User: The target is 3-hydroxybutyryl-CoA dehydrogenase from Chlamydomonadales.

Target sequence: MLPSTVGVIGGGQMGWGIAQVIASRGMNVLLNDTNPLALERGLGQLKKALERLVKKDSMLPDDAAATLGRIHTSHNGLESVRGADFIIEAVAEDEALKKEVFRKLDRATRVETILASNTSSISITRLASVTSKPHRVVGMHFMHPAPVVPLVELAKGMHTSQQTYEAARSLAESLGKSVCVSQDRPGFLVYRLLMPLVNEAFFLLSENVGSAEDIDRSMRLGTNMQLGPLRMADNIGLDTCLSIMRTLHSQFADSKYRPCPLLVQYVDAGLLGAKSGRGVFQHDAGSGGDKQHASQPHLNLTMMPNNKMPNNQFHQHNNN

Starting minibinder: MSEELQEILDRAAEAGFSDDQLRDLANYFKILYNASKGDYDIAINQLETDFEQHLEHGIPIFKI

Folding the sequences together gives this model.
């Protein structure tokens, strides 16, 4: 029923998170990335994360060792994943790149091997079309952090067989995930709702309907969101939000998905959010200052609260 | 408990996080705590991992 070996293509943050959750559930992982440094960095981070759990007695040392021992990395061609029963592709969100990976996987794997993509925006049907086995191709979208977030969105392409879908669902549920089913449309469910929400918040801002702070506060208080849409966009990265909006806009050919011109302006100006030190909000030290130019790292944001955490119990605010 | 979260927040403050960013980080912990079905150690460990990757590689902490 469950695969004994899962291939994961892409050794970025998401690929490593997917590998971790699979290995922790007793399956072997063949993790491939063309960049050996990505594999080394991810392994080091996973080791640290597991060591912290062991030190706190939250994980047995034998379980941590077994999890690590089930992950086998390779940076040599996709023949390294030939033994996998199920493959999850988690490379960069670039259609040409994913198509090339799918062509290579089709050649490198057995005819019965299931090929899943972690894409949120690229047509599963189009990815399947570059393979000789489109009935074995399925969308399987994990959320970051993959070991923790309980959602997997499953999407069937035009030719995806019911058997392939059921195998993907069974795998996701064995990882402790709740499966939400989406049609094969850009953005699936979460991003199709969330990114237009962010984009509309930029329209409100550009029209002076409210201040950035009031827009975010209204959403937090009015809907019980943990983060308001503009703060969320700054933390995701305004360039990432823009890229997703452009994908929705181009794929639906509907002006309701047009990126807000103000969002485009922020990105053009290099105001990308937290990662650049400034986006809609100021994120660096001396935020009241005129121009941050002296410090090299815009990560030198300085605010020194001595406040302790909110004392509330933690609750889901959304859709799970 | 909250001591570990406070230690992460203190380190974030020393790294230049604003008050608003610290609140966002604390809210992210709440998200992780709920997602882990109330497993404090899993949630705090993941927060630490994401925070460390942000400091070392500039990777955004907050993803949905």

All structures and outcomes here come from computational prediction, with nothing measured in an assay.

What does the binder edit K63Q do?

Reply: K63, in the binder's terminal loop, hydrogen-bonds to target Q13 and rests against H144. The design scores above the start and becomes the reference, the basis for further edits. Q63 keeps both contacts while the pose shifts, so a neutral polar group may suit this spot better than a positive charge.

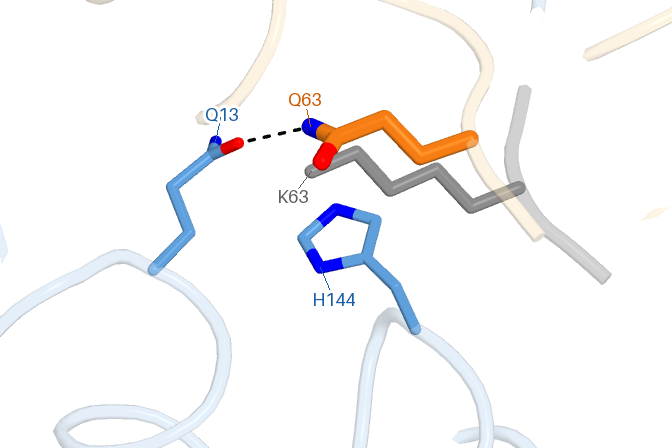
K63Q beside target Q13 and H144, with the old side chain gray, the new one orange and target residues blue. Only one of the repeated predictions is pictured each time, with dashes for its possible hydrogen bonds; the text follows the consensus of the predictions, so the two can differ.

User: What about A35R in helix 2?

Reply: A35 lies against target V148. The edit is predicted to impair binding severely. R35 reaches target V149 instead, and the shifted binder loses its contacts with target L301. Arginine is probably too bulky or too polar here.

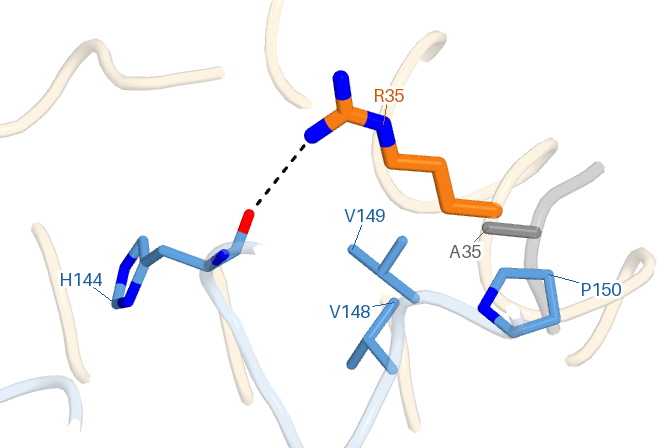
A35R near target V148, V149 and P150.

User: And I42L, N45V, Q53M and F62Y together?

Reply: In helix 3, I42 touches target L53, N45 hydrogen-bonds to target A49 and R52, and Q53 to target Q13. Loop residue F62 meets target L227, M232 and N235. This design is predicted to bind better and becomes the reference.

L42 moves to target V148, V45 nestles among target A49, R52, L53 and K56, M53 lies along target R41 and Q45, and Y62 retains target N235. Nonpolar packing may more than replace the hydrogen bonds, though no single edit can take the credit.

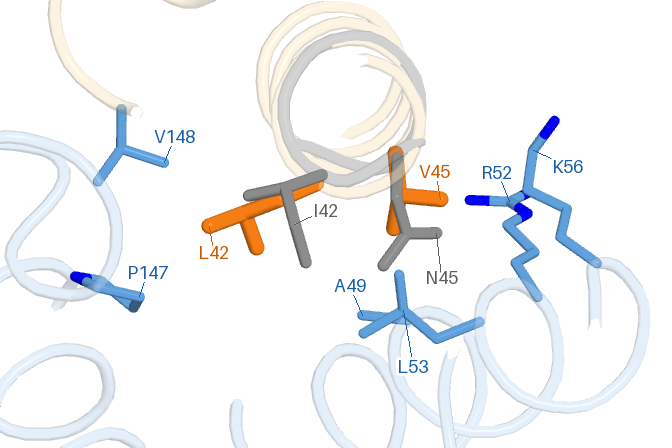
N45V and I42L with target A49, R52, L53, K56 and V148.

User: How does L32R fare?

Reply: L32, in helix 2, covers target P145 and V148. The design scores far below the reference. It cannot be placed reliably on the target, plausibly because a charge is costly to bury in this nonpolar patch.

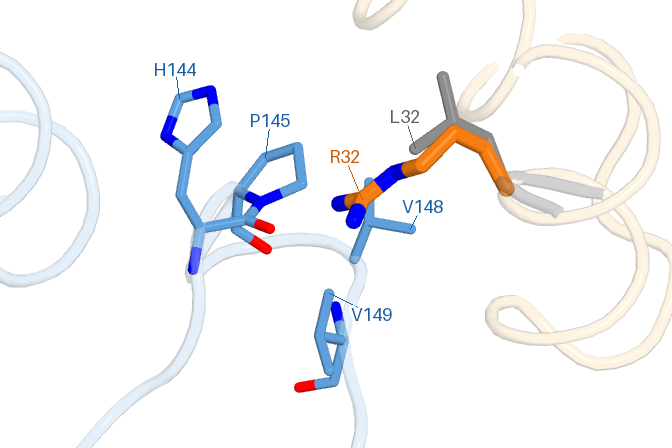
L32R laid onto the earlier design's pose, near target P145 and V148.

User: What happens with S36M and I59T?

Reply: S36 in helix 2 grazes target V148, and loop residue I59 leans on target Q13. A much weaker binder is expected, and its pose is uncertain. Methionine might crowd the interface, or threonine might supply too little packing.

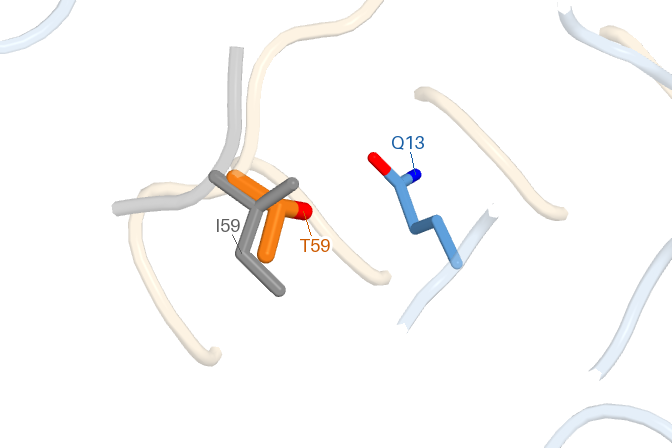
I59T beside target Q13.

User: What about I31F?

Reply: I31, in helix 2, contacts target Q226. The edit is predicted to improve binding and joins the reference. F31 meets target V149 and Q313, suggesting that the larger ring reaches nonpolar surface that isoleucine misses.

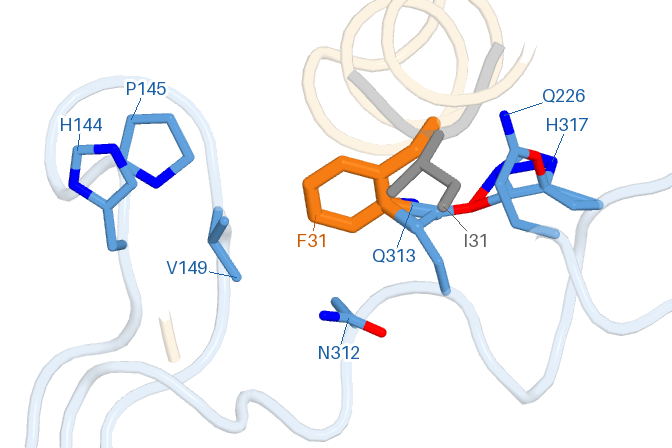
I31F with target V149, Q226 and Q313.

User: And E52H?

Reply: Binder E52, in helix 3, forms a salt bridge with target R52. This design scores below the reference. H52 hydrogen-bonds to target Q45 instead, and the bridge from binder E56 to target K48 also disappears. This basic stretch of the target likely prefers an acidic partner.

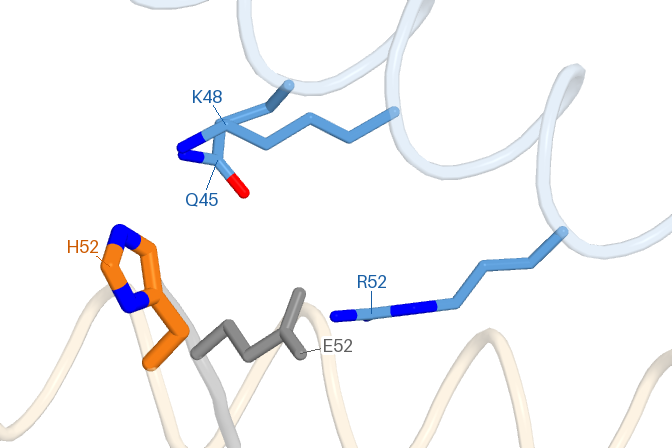
E52H with target Q45, K48 and R52.

User: What do F31Y and E52Y do?

Reply: F31 touches target V149 and Q313, while E52 pairs with target R52. The design is predicted to bind worse. Y31 keeps target V149, Y52 finds no stable partner, and binder E56 again loses target K48. Removing the acid could explain this, so the effect of Y31 remains unclear.

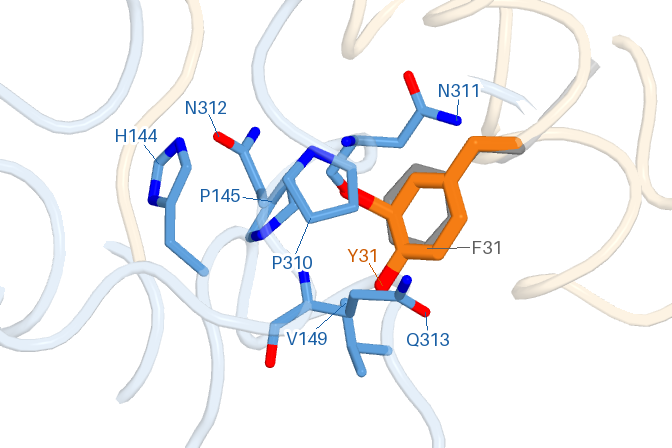
F31Y near target V149 and Q313.

User: How about M53F with H57L, both in helix 3?

Reply: M53 sits against target Q13, R41 and Q45, and H57 also touches that arginine. The pair is predicted to impair binding. L57 keeps target R41 but F53 loses it, and binder E56's bridge to target K48 breaks. A rigid ring may fit less well than flexible methionine, though either edit could be responsible.

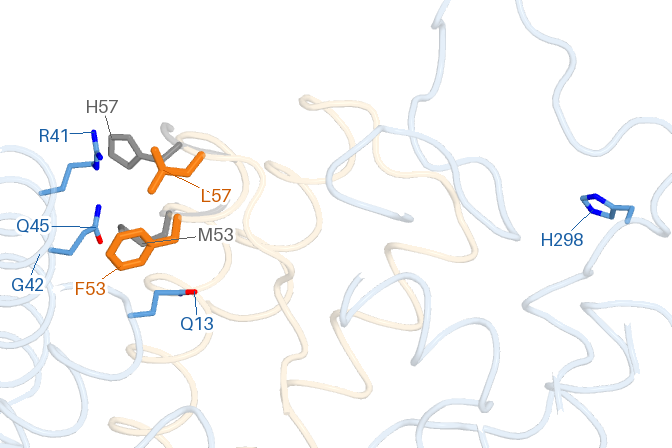
M53F and H57L with target Q13, R41 and Q45.

User: And R23E with F51L?

Reply: R23, in helix 2, sits near the similarly charged target R220, while F51 in helix 3 has no consistent target contact. The design scores above the reference and replaces it. Neither new residue holds a steady contact, but binder I64 gains target M195 and I244 as the pose shifts. Relief of repulsion is plausible but unproven, especially as binder R11 now approaches target R52.

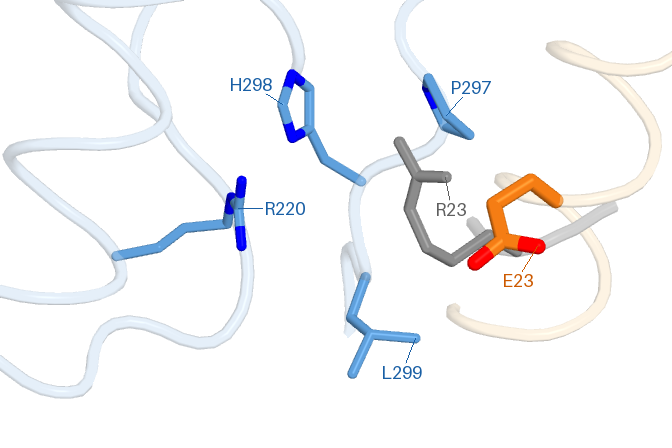
R23E near target R220.

User: What about Q46L and E56H in helix 3?

Reply: Q46 rests on target P145 and V148, and E56 bridges to target K48. Predicted binding is far worse. L46 retains only target V148, H56 has no lasting partner, and binder L32 loses target V148. Both the missing charge pair and the disturbed packing may contribute.

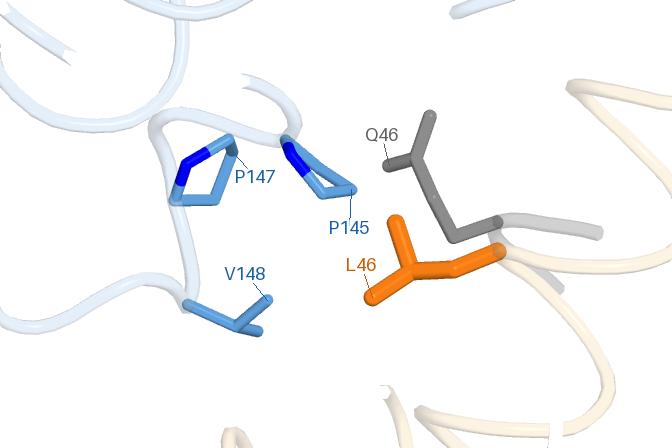
Q46L with target P145, P147 and V148.

User: How do Q21E and Y62F fare?

Reply: Q21, in helix 2, hydrogen-bonds to the backbone of target H283, and Y62 touches target N235. This is expected to be a weaker binder. F62 keeps its contact, but E21 only brushes target H283, and binder D20 loses its salt bridge to target R231. Glutamate's inability to donate a hydrogen bond may matter, although Y62F could contribute.

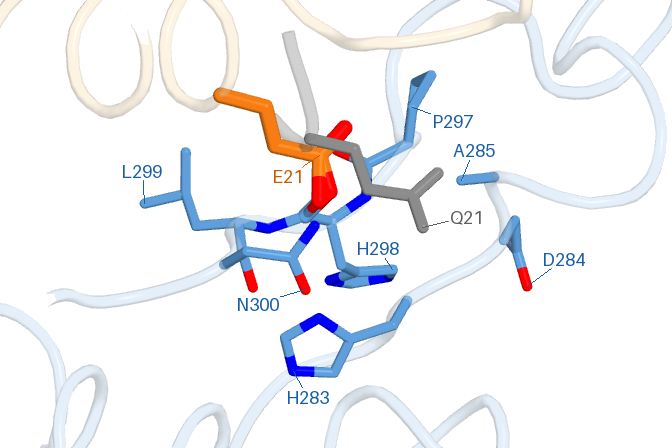
Q21E near target H283, D284 and A285.

User: And A15V with K30R?

Reply: A15 in helix 1 skims target N318 and N319, while K30 in helix 2 has no steady partner. The design scores about level with the reference, which stays. V15 makes no stable contact and R30 reaches target N318, apparently for little net benefit.

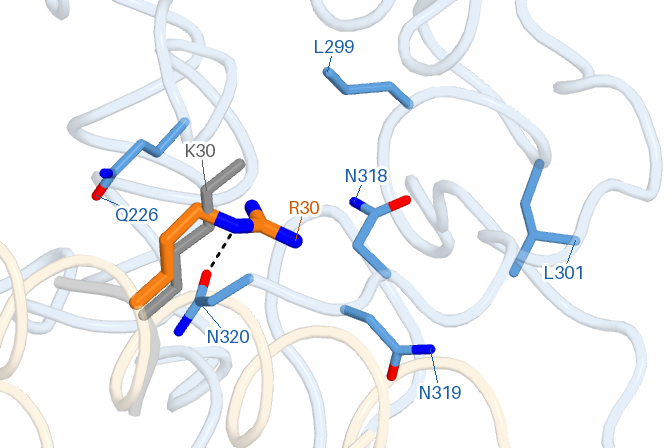
K30R near target Q226, N318 and N319.

User: What if E23R and Y62F restore the starting residues there?

Reply: E23 has no regular target contact, and Y62 lies on target N235. The design scores below the reference. F62 preserves that contact, while R23 sits near target R220 and R231. Repulsion fits both results at position 23, but both designs with Y62F also score lower, so the causes remain entangled.

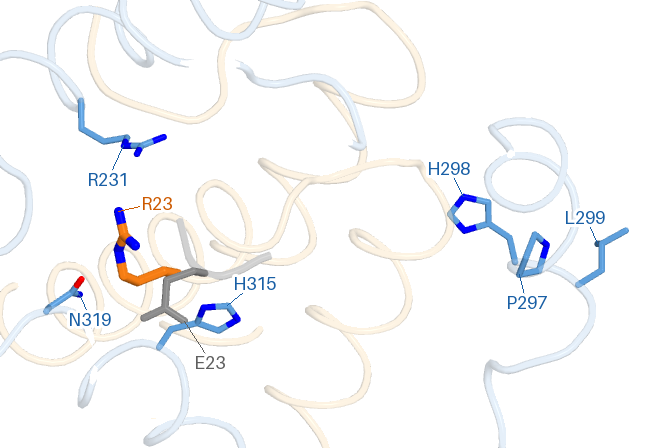
E23R near target R231.

User: What about F31I with M53Q?

Reply: F31 contacts target V149, and M53 spans target Q13, R41 and Q45. The design is predicted to bind much worse. I31 returns to target Q226, and Q53 keeps only target Q45. This agrees with the earlier advantage of F31, though the share due to M53Q is unknown.

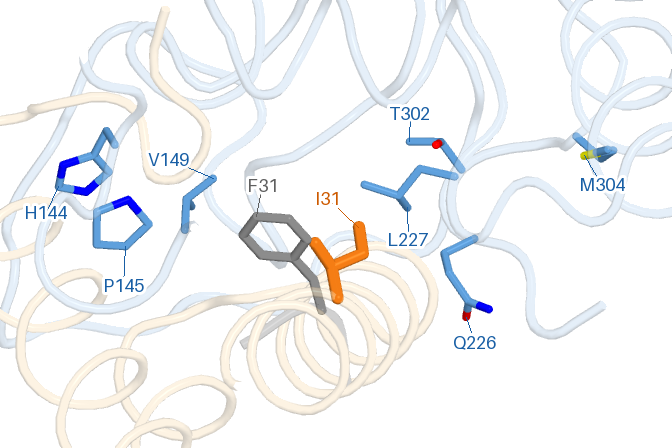
F31I with target V149 and Q226.

User: And K30Q with S36P?

Reply: K30 lacks a steady partner, and S36 just reaches target V148. The design scores far below the reference. Q30 grazes target Q226 and P36 meets target P150, while binder D20 loses its bridge to target R231 and binder D50 its hydrogen bond to target H144. Proline may distort helix 2, a likelier cause given that position 30 appears to tolerate arginine.

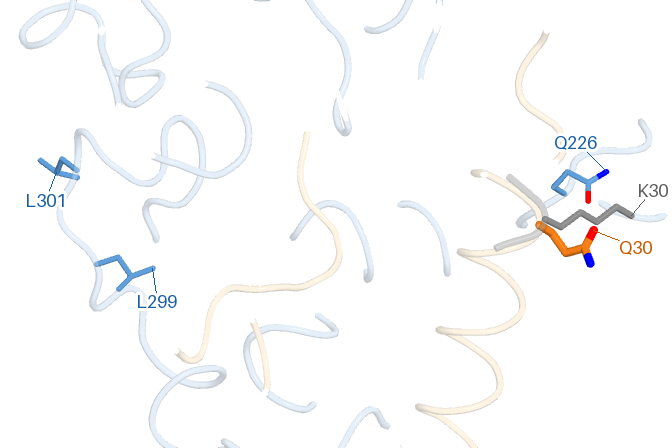
K30Q near target Q226, L299 and L301.

User: Which design comes out best?

Reply: The one carrying R23E, I31F, I42L, N45V, F51L, Q53M, F62Y and K63Q. It is predicted to bind far better than the start, with a confidently modelled interface.

Final sequence: MSEELQEILDRAAEAGFSDDQLEDLANYFKFLYNASKGDYDLAIVQLETDLEMHLEHGIPIYQI

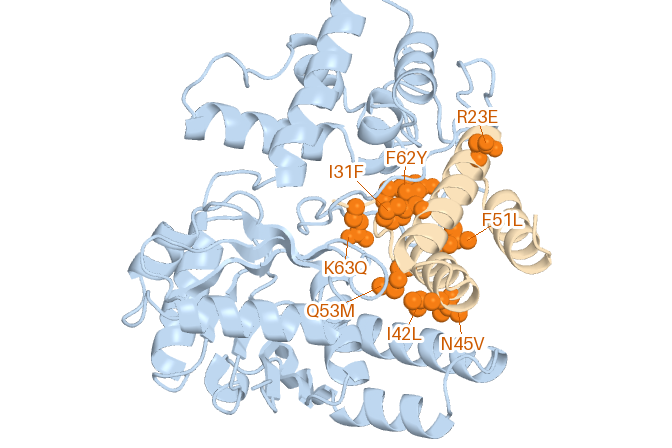
The final complex, with the target pale blue, the binder pale orange and side chains that differ from the start as orange spheres.

User: What does this target want from a binder?

Reply: The predictions favor nonpolar binder residues F31, L32 and L42, alongside Q46, over the target patch of P145, V148 and V149. V45 and M53 pack along the target helix spanning R41 to K56, and I64 sits among target Y191, M195, I236 and I244.

Around these, they favor acids facing the target's basic residues: D20 and D24 at R231, E48 and E52 at R52, and E56 at K48. Neutral amides appear to suit binder positions 21 and 63. Only K63Q and I31F show predicted gains on their own.

They argue against arginine at binder positions 32 and 35 and against removing the acid at 52. With less certainty, because the edits come in pairs, they also disfavor positive charge at 23, methionine or proline at 36, and losing the acid at 56.